Minibinder design against a Parcubacteria response regulatory domain

The target is a response regulatory domain-containing protein from the Parcubacteria group.

Target sequence: MAYQILLCEDEEFVARSYKRKLELEGFIVHHAHNGQEAIDMIFGSEKFDLVLMDLMMPLKTGFEVLTEVVDSDNESVKKVPIIVASNLGQIADIEEAKKLGAVDFVVKSNISLKELVLKIRQYLPQ

Starting binder sequence: RVLREIKFGELDDVKFLSPNIVEIIFTYEGKEYTSIFDKNGNRLYSELDTARLVHDEDGDIAIEIVEQ

In silico complex, binder last:
Amino acid sequence: MAYQILLCEDEEFVARSYKRKLELEGFIVHHAHNGQEAIDMIFGSEKFDLVLMDLMMPLKTGFEVLTEVVDSDNESVKKVPIIVASNLGQIADIEEAKKLGAVDFVVKSNISLKELVLKIRQYLPQ
Amino acid sequence: RVLREIKFGELDDVKFLSPNIVEIIFTYEGKEYTSIFDKNGNRLYSELDTARLVHDEDGDIAIEIVEQ
Repeated sequence: MAYQILLCEDEEFVARSYKRKLELEGFIVHHAHNGQEAIDMIFGSEKFDLVLMDLMMPLKTGFEVLTEVVDSDNESVKKVPIIVASNLGQIADIEEAKKLGAVDFVVKSNISLKELVLKIRQYLPQ
Repeated sequence: RVLREIKFGELDDVKFLSPNIVEIIFTYEGKEYTSIFDKNGNRLYSELDTARLVHDEDGDIAIEIVEQ
């Protein structure tokens, strides 16, 4: 069975390239175009094996999405690993994301798509 | 009719330096090259001057090699 990845990214150029690379690597990719869509999908009926979350999104930021997850009573949702992928690499953003339950943080300008796939696989069952 | 042969680099890796700027590593004729394009296809830097950023029939990015 292929792993299910939720990609939360509002920049279509970036999102398409990320989605394509992940699909070539054998993942099934679902795309949330903003923070509200991300929340709706995370708490919806589809179960994901990993979430790749941007911080700067319309309607709700990635921080707001992380906050809703960590504050939730839904234990199965809270167990899904969330990797934050952001254009911002400030220490405060990294610390806040991890405080809110993100398992990892990557800066998009510092990580290639090949490196991102390796990072994602670290958090998936072998 | 004259059919133009379209040649492509093999896409090896991609990095988004910003939401609008992509660094692409590709192989062509056994050699590895790095090029940087904006999202509109403008070439900002390229180790192979004949390389162009295009979108394939599925809409995915690719590197087309424009020969003489």

All structures and binding outcomes here come from prediction, and none has been measured.

Round 1. D12L/K15Y/P19A sharply reduces predicted binding, so the starting design remains the incumbent, the best so far. On the binder's second strand, L12 loses the backbone hydrogen bond that D12 makes to target K114, while Y15 keeps the lysine's packing on target N110, I111 and S112 but not S109. In the following loop, A19 reaches target E11 but no longer N87. Any of these losses could contribute.

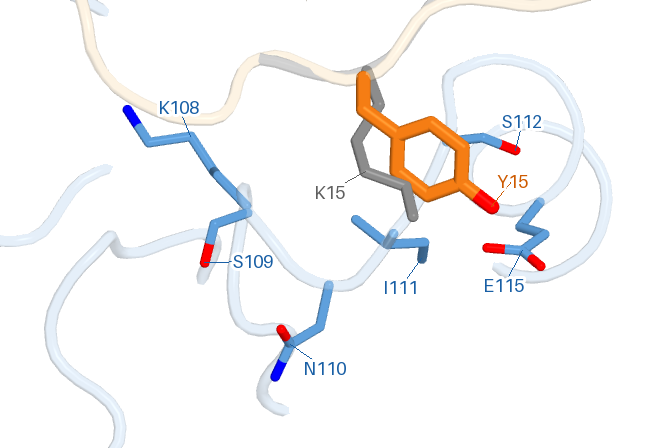
Binder mutation K15Y beside target K108 to S112 and E115, with the old side chain in gray, the new one in orange and target residues in blue. Dashes in these pictures mark polar contacts in a single prediction; a bond that most other predictions lack is treated as absent in the text.

Round 2. With D13E/K39Y/D58E, predicted binding is essentially unchanged, and the incumbent stays. On the second strand, the longer E13 only rests against target S112, giving up the aspartate's hydrogen bonds to S112 and the backbone of L113 and K114. In the binder's loops, Y39 extends from target F13 to E11 and V14, E58 adds a salt bridge with target R20, and F8 gains packing. Gains and losses may cancel.

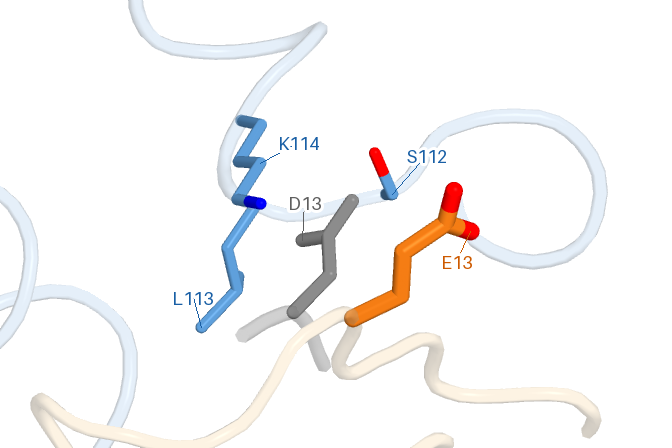
Binder mutation D13E beside target S112, L113 and K114.

Round 3. K39F increases predicted affinity and becomes the incumbent. This binder loop position lies against target F13 with either side chain, and an aromatic ring is a plausible partner for another ring. The benefit may also be indirect: binder F8 settles onto S17, R20 and K21 of the same target helix, although binder V22 leaves target F13.

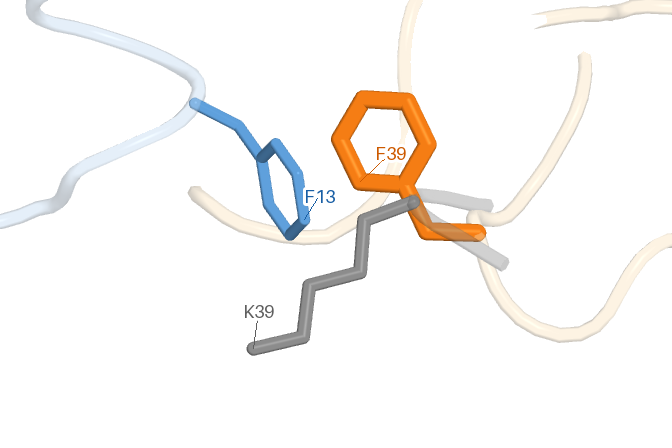
Binder mutation K39F beside target F13.

Round 4. Predicted affinity decreases with S35A/F39K/H55K, which is discarded. Binder strand position 35 has no lasting target contact in either form. K39 still touches target F13 and binder V22 returns to it, but replacing H55 on the sixth strand removes that ring's packing on F13. Binder F8 also withdraws from target S17, R20 and K21. The lost packing may explain the decline, though no single mutation can be blamed.

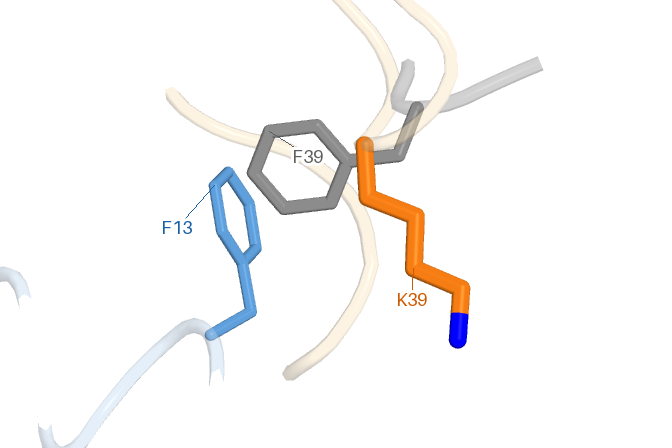
Binder mutation F39K beside target F13.

Round 5. G9E leaves predicted binding about the same and is not kept. The glycine in this binder loop only grazes target L24, whereas glutamate packs against it and forms a salt bridge with target R20. The charges suit each other, but an exposed ion pair competes with water and may be worth little overall.

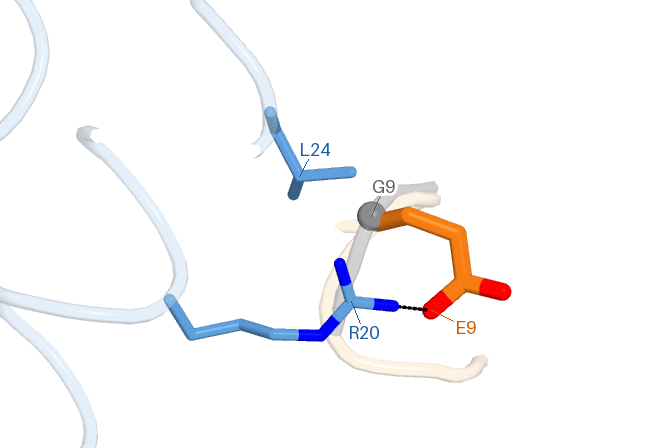
Binder mutation G9E beside target R20 and L24.

Round 6. F8W/F16D/D58E greatly reduces predicted binding and is dropped. No reliable pose emerges, so only the old contacts can be read. Binder F8 lies across target S17, R20, K21, L24 and L113, where tryptophan might be too bulky. Binder F16, on the second strand, nestles among target F13, V14, S17 and Y18, a largely nonpolar site ill suited to aspartate. D58E, in the loop that hydrogen-bonds to target R16, is less suspect because it was part of the neutral round 2.

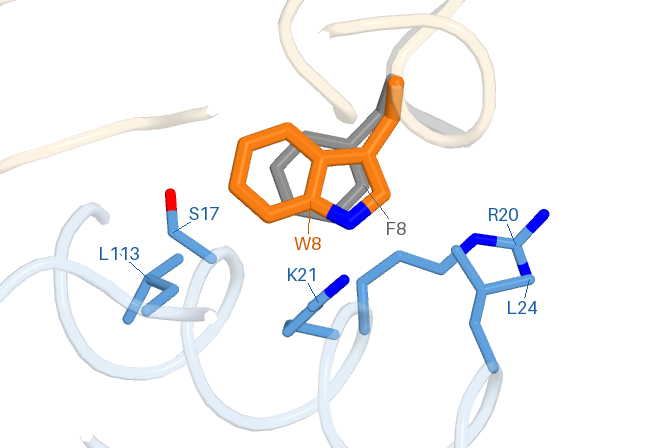
Binder mutation F8W with target S17, R20, K21, L24 and L113.

Round 7. Predicted binding is improved by G9E/E32Q/F39K, the new incumbent. Binder E9 again pairs with target R20 and packs on L24, while the restored K39 lies on target F13 and now forms a salt bridge with E11. Binder V22 replaces H55 against target F13, and strand position 32 stays out of contact. Unlike in round 4, binder F8 keeps its packing. Since G9E alone was neutral, the gain may depend on the combination.

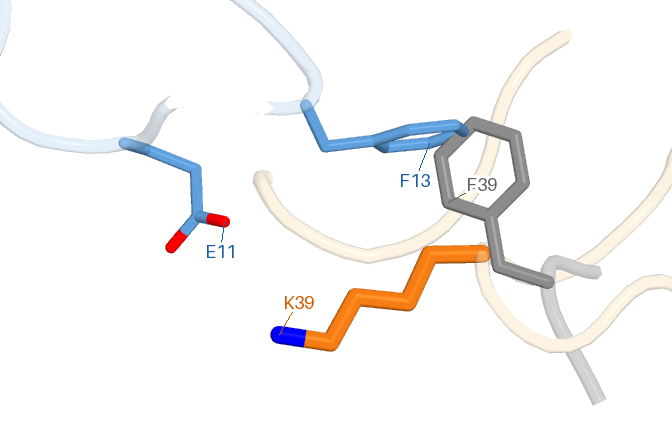
Binder mutation F39K beside target E11 and F13.

Round 8. D13E/F16I/D60M causes a large decrease in predicted affinity, and the incumbent stands. Binder E13 hydrogen-bonds to target S112 but no longer to the backbone of L113 and K114. Binder I16 only brushes the site that phenylalanine fills. On the seventh strand, uncharged M60 touches target R16 and R20 without the aspartate's salt bridges, and binder K39 also loses its pairing with target E11. Both shape and charge appear to fit less well.

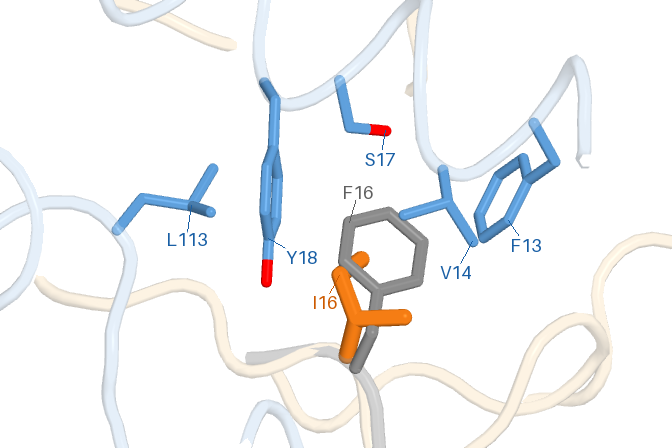
Binder mutation F16I among target F13, V14, S17, Y18 and L113.

Round 9. D12W makes no appreciable difference to predicted binding and is left out. Binder W12 keeps the backbone hydrogen bond to target K114 and adds packing against that lysine. Because the bond uses the binder's main chain, it can survive a very different side chain, although it did not survive the mutations of round 1.

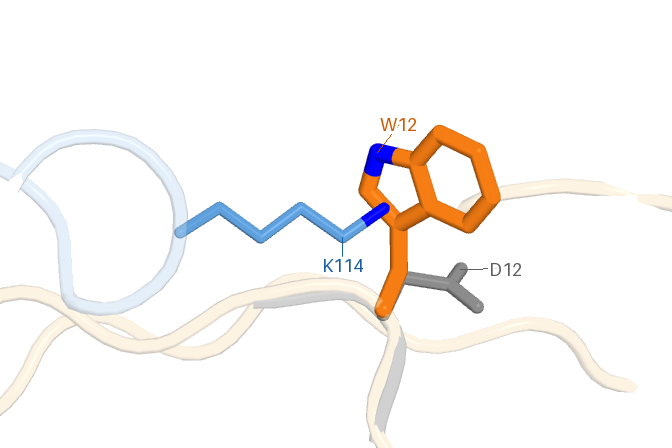
Binder mutation D12W beside target K114.

Round 10. Predicted affinity holds level with I24V, so the incumbent is retained. Neither residue at this position on the binder's third strand makes a persistent target contact. Valine is branched and strand-friendly like isoleucine, and the fold probably accommodates the smaller side chain.

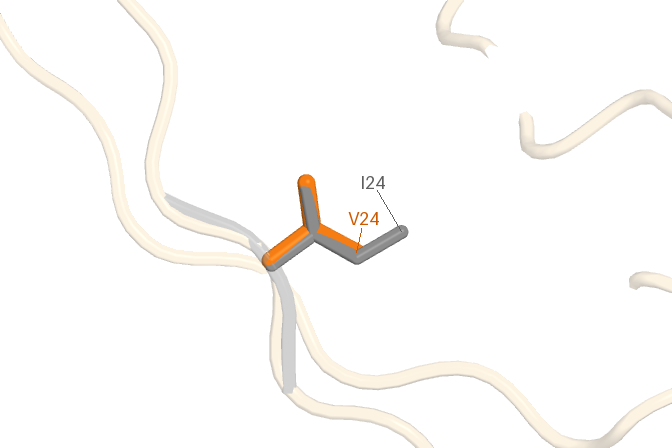
Binder mutation I24V, with no target residue near enough to draw.

Round 11. E9Q leaves predicted binding unchanged and is not adopted. Glutamine in this binder loop preserves the packing on target L24 but lacks the charge for a salt bridge with R20. Together with round 5, this suggests that the salt bridge contributes little by itself.

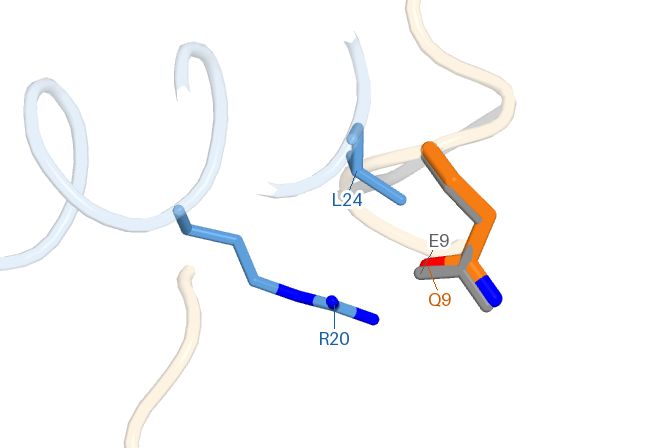
Binder mutation E9Q beside target R20 and L24.

Round 12. With V14L, predicted affinity stays much as it was, and the incumbent keeps its valine. Both residues on the binder's second strand pack on target L113 and form a backbone-to-backbone hydrogen bond with it. Nearby, binder F8 leaves L113, while binder I61 gains packing on target F13. Either aliphatic side chain seems to serve.

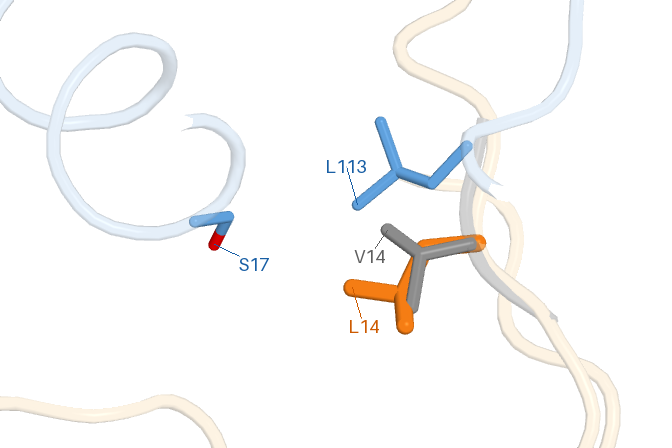
Binder mutation V14L beside target S17 and L113.

Round 13. K15I has little effect on predicted binding and is not carried forward. Binder K15 runs along target S109, N110, I111 and S112, whereas the shorter isoleucine reaches only S112. Neither the charge nor the extended contact appears essential, which makes the lost S109 contact a weak explanation for round 1.

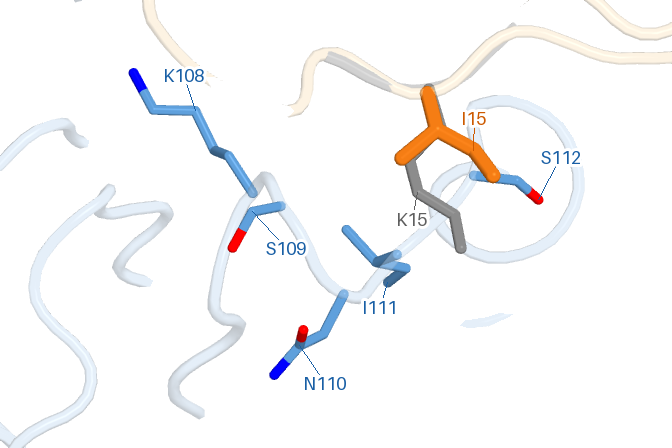
Binder mutation K15I beside target K108 to S112.

Round 14. Predicted affinity falls steeply with E9D/K39V/D60T, which is set aside. Binder D9 loses touch with the target, V39 packs on target E11 and V14 instead of F13, and T60 merely rests on target R20. The salt bridges at all these positions disappear. The binder also shifts, with its L11 meeting target R20 and K21 as its F8 leaves them and S17. The shorter side chains may fail to hold the original orientation, though their separate effects are unknown.

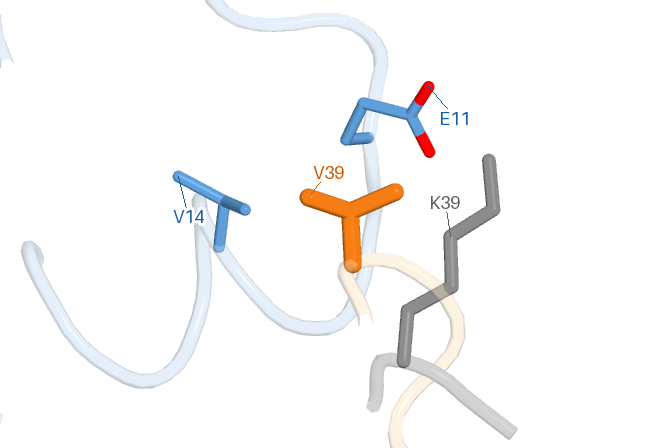
Binder mutation K39V beside target E11 and V14, with the old binder superimposed on the new pose.

Round 15. P19A/T27E/N42D leaves predicted binding roughly unchanged, and the incumbent carries on. As in round 1, binder A19 keeps contact with target E11 and loses N87. Binder positions 27, on a strand, and 42, in a loop, have no lasting target contact before or after. The N87 contact looks dispensable, so P19A alone is unlikely to account for round 1.

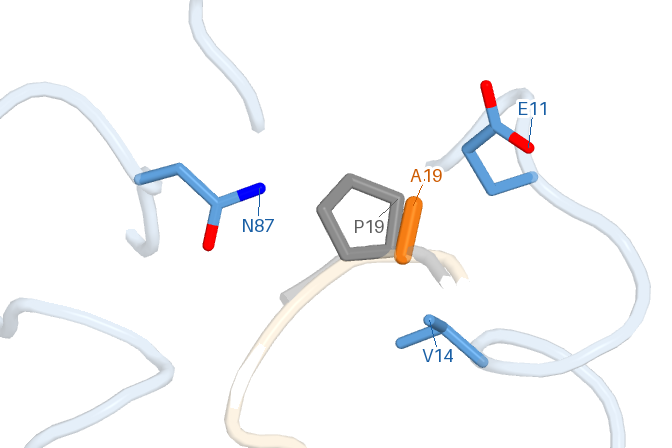
Binder mutation P19A near target E11, V14 and N87.

Round 16. I24V/E29D/V66Y yields no real change in predicted affinity and is passed over. Binder strand positions 24 and 66 and loop position 29 make no sustained contact with the target in either version. Even the much larger tyrosine seems to be tolerated outside the interface.

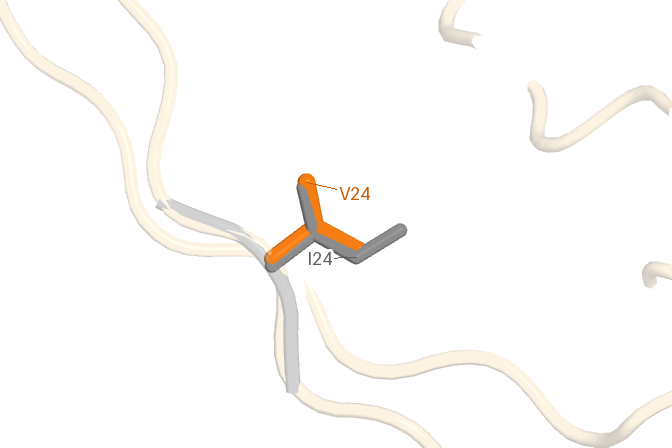
Binder mutation I24V, with no target residue within drawing range.

Round 17. Predicted binding is strongly reduced by D13L/F16I/G59Q, so the incumbent is kept. Binder L13 touches target S112, but its side chain cannot form the aspartate's hydrogen bonds, and neighboring D12 loses its backbone bond to target K114. Binder I16 packs on target V14 and Y18 but no longer F13 or S17. Position 59, on the binder's seventh strand, only skims target R16 either way. The shared pattern with round 8 points to positions 13 and 16 without separating them.

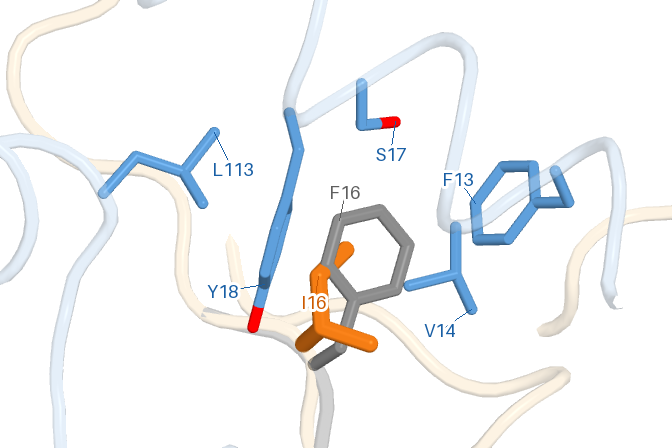
Binder mutation F16I among target F13, V14, S17, Y18 and L113.

Round 18. I61L leaves predicted affinity about level and is not taken up. On the binder's seventh strand, isoleucine makes only glancing contact with target F13 and S17, while leucine packs on F13. That ring already has binder F16, V22 and K39 around it, so further packing may add little.

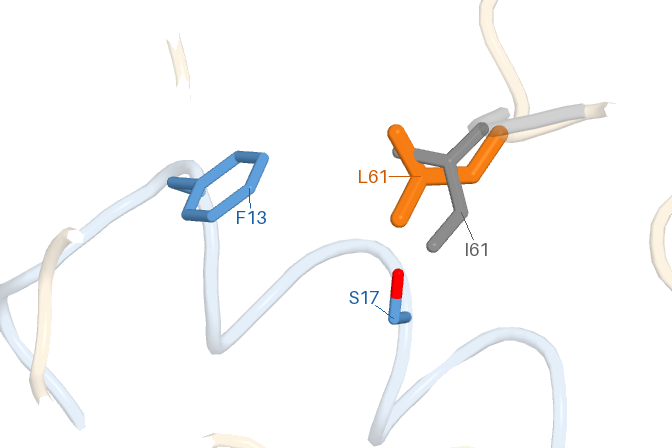
Binder mutation I61L beside target F13 and S17.

Round 19. K15P greatly decreases predicted affinity and is rejected. The binder no longer has a dependable pose in which to examine the former contacts with target S109 to S112. Since isoleucine was tolerated here, the likely cause is the backbone. Proline lacks an amide hydrogen and restricts backbone angles, which could distort the strand carrying binder D13, V14 and F16.

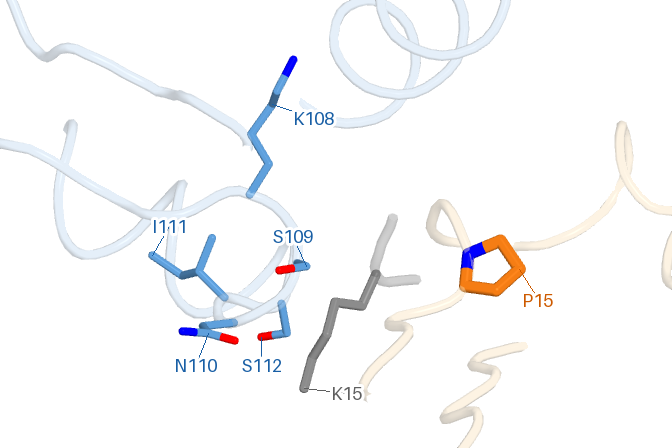
Binder mutation K15P with target K108 to S112.

The best design overall is the incumbent from round 7. It differs from the start by G9E/E32Q, with position 39 back at lysine. Its predicted binding is greatly improved over the start, and its interface is modelled with confidence.

Final binder sequence: RVLREIKFEELDDVKFLSPNIVEIIFTYEGKQYTSIFDKNGNRLYSELDTARLVHDEDGDIAIEIVEQ

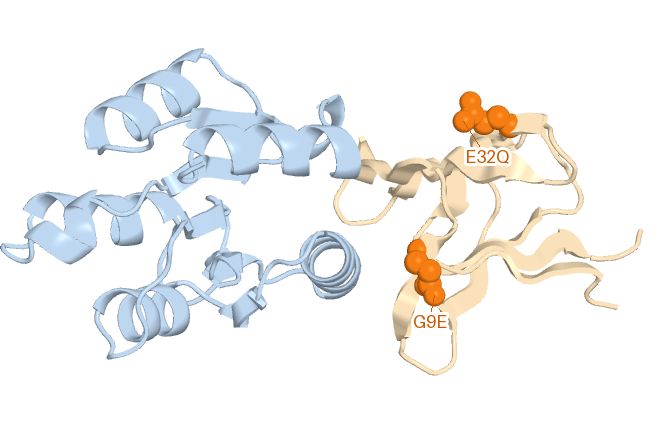
The final complex, with the target in pale blue, the binder in pale orange and side chains that differ from the start as orange spheres.

The predictions favor a binder that lays a regular strand against target S109 to K114. Binder D13 supplies a short acidic side chain that hydrogen-bonds to target S112 and the backbone of L113 and K114, and position 14 supplies valine or leucine against target L113. Positions 12 and 15 allow some variety, with tryptophan and isoleucine respectively tolerated, but proline at 15 should be avoided.

Against the target helix running from F13 to L24, the predictions favor phenylalanine at binder positions 8 and 16 and aspartate at 60, facing target R16 and R20. Every design that replaces F16 or D60 has much lower predicted affinity, although each carries other mutations too. Binder position 39 can cover target F13 with phenylalanine or with lysine, which can also pair with target E11. Glutamate and glutamine serve about equally at binder position 9, beside target L24.

The changes to avoid are those that shrink or charge the F16 side chain, remove the charge at D60 or pull F8 off the helix. Extra contacts at the rim, such as those of binder W12 or L61, bring no clear predicted gain.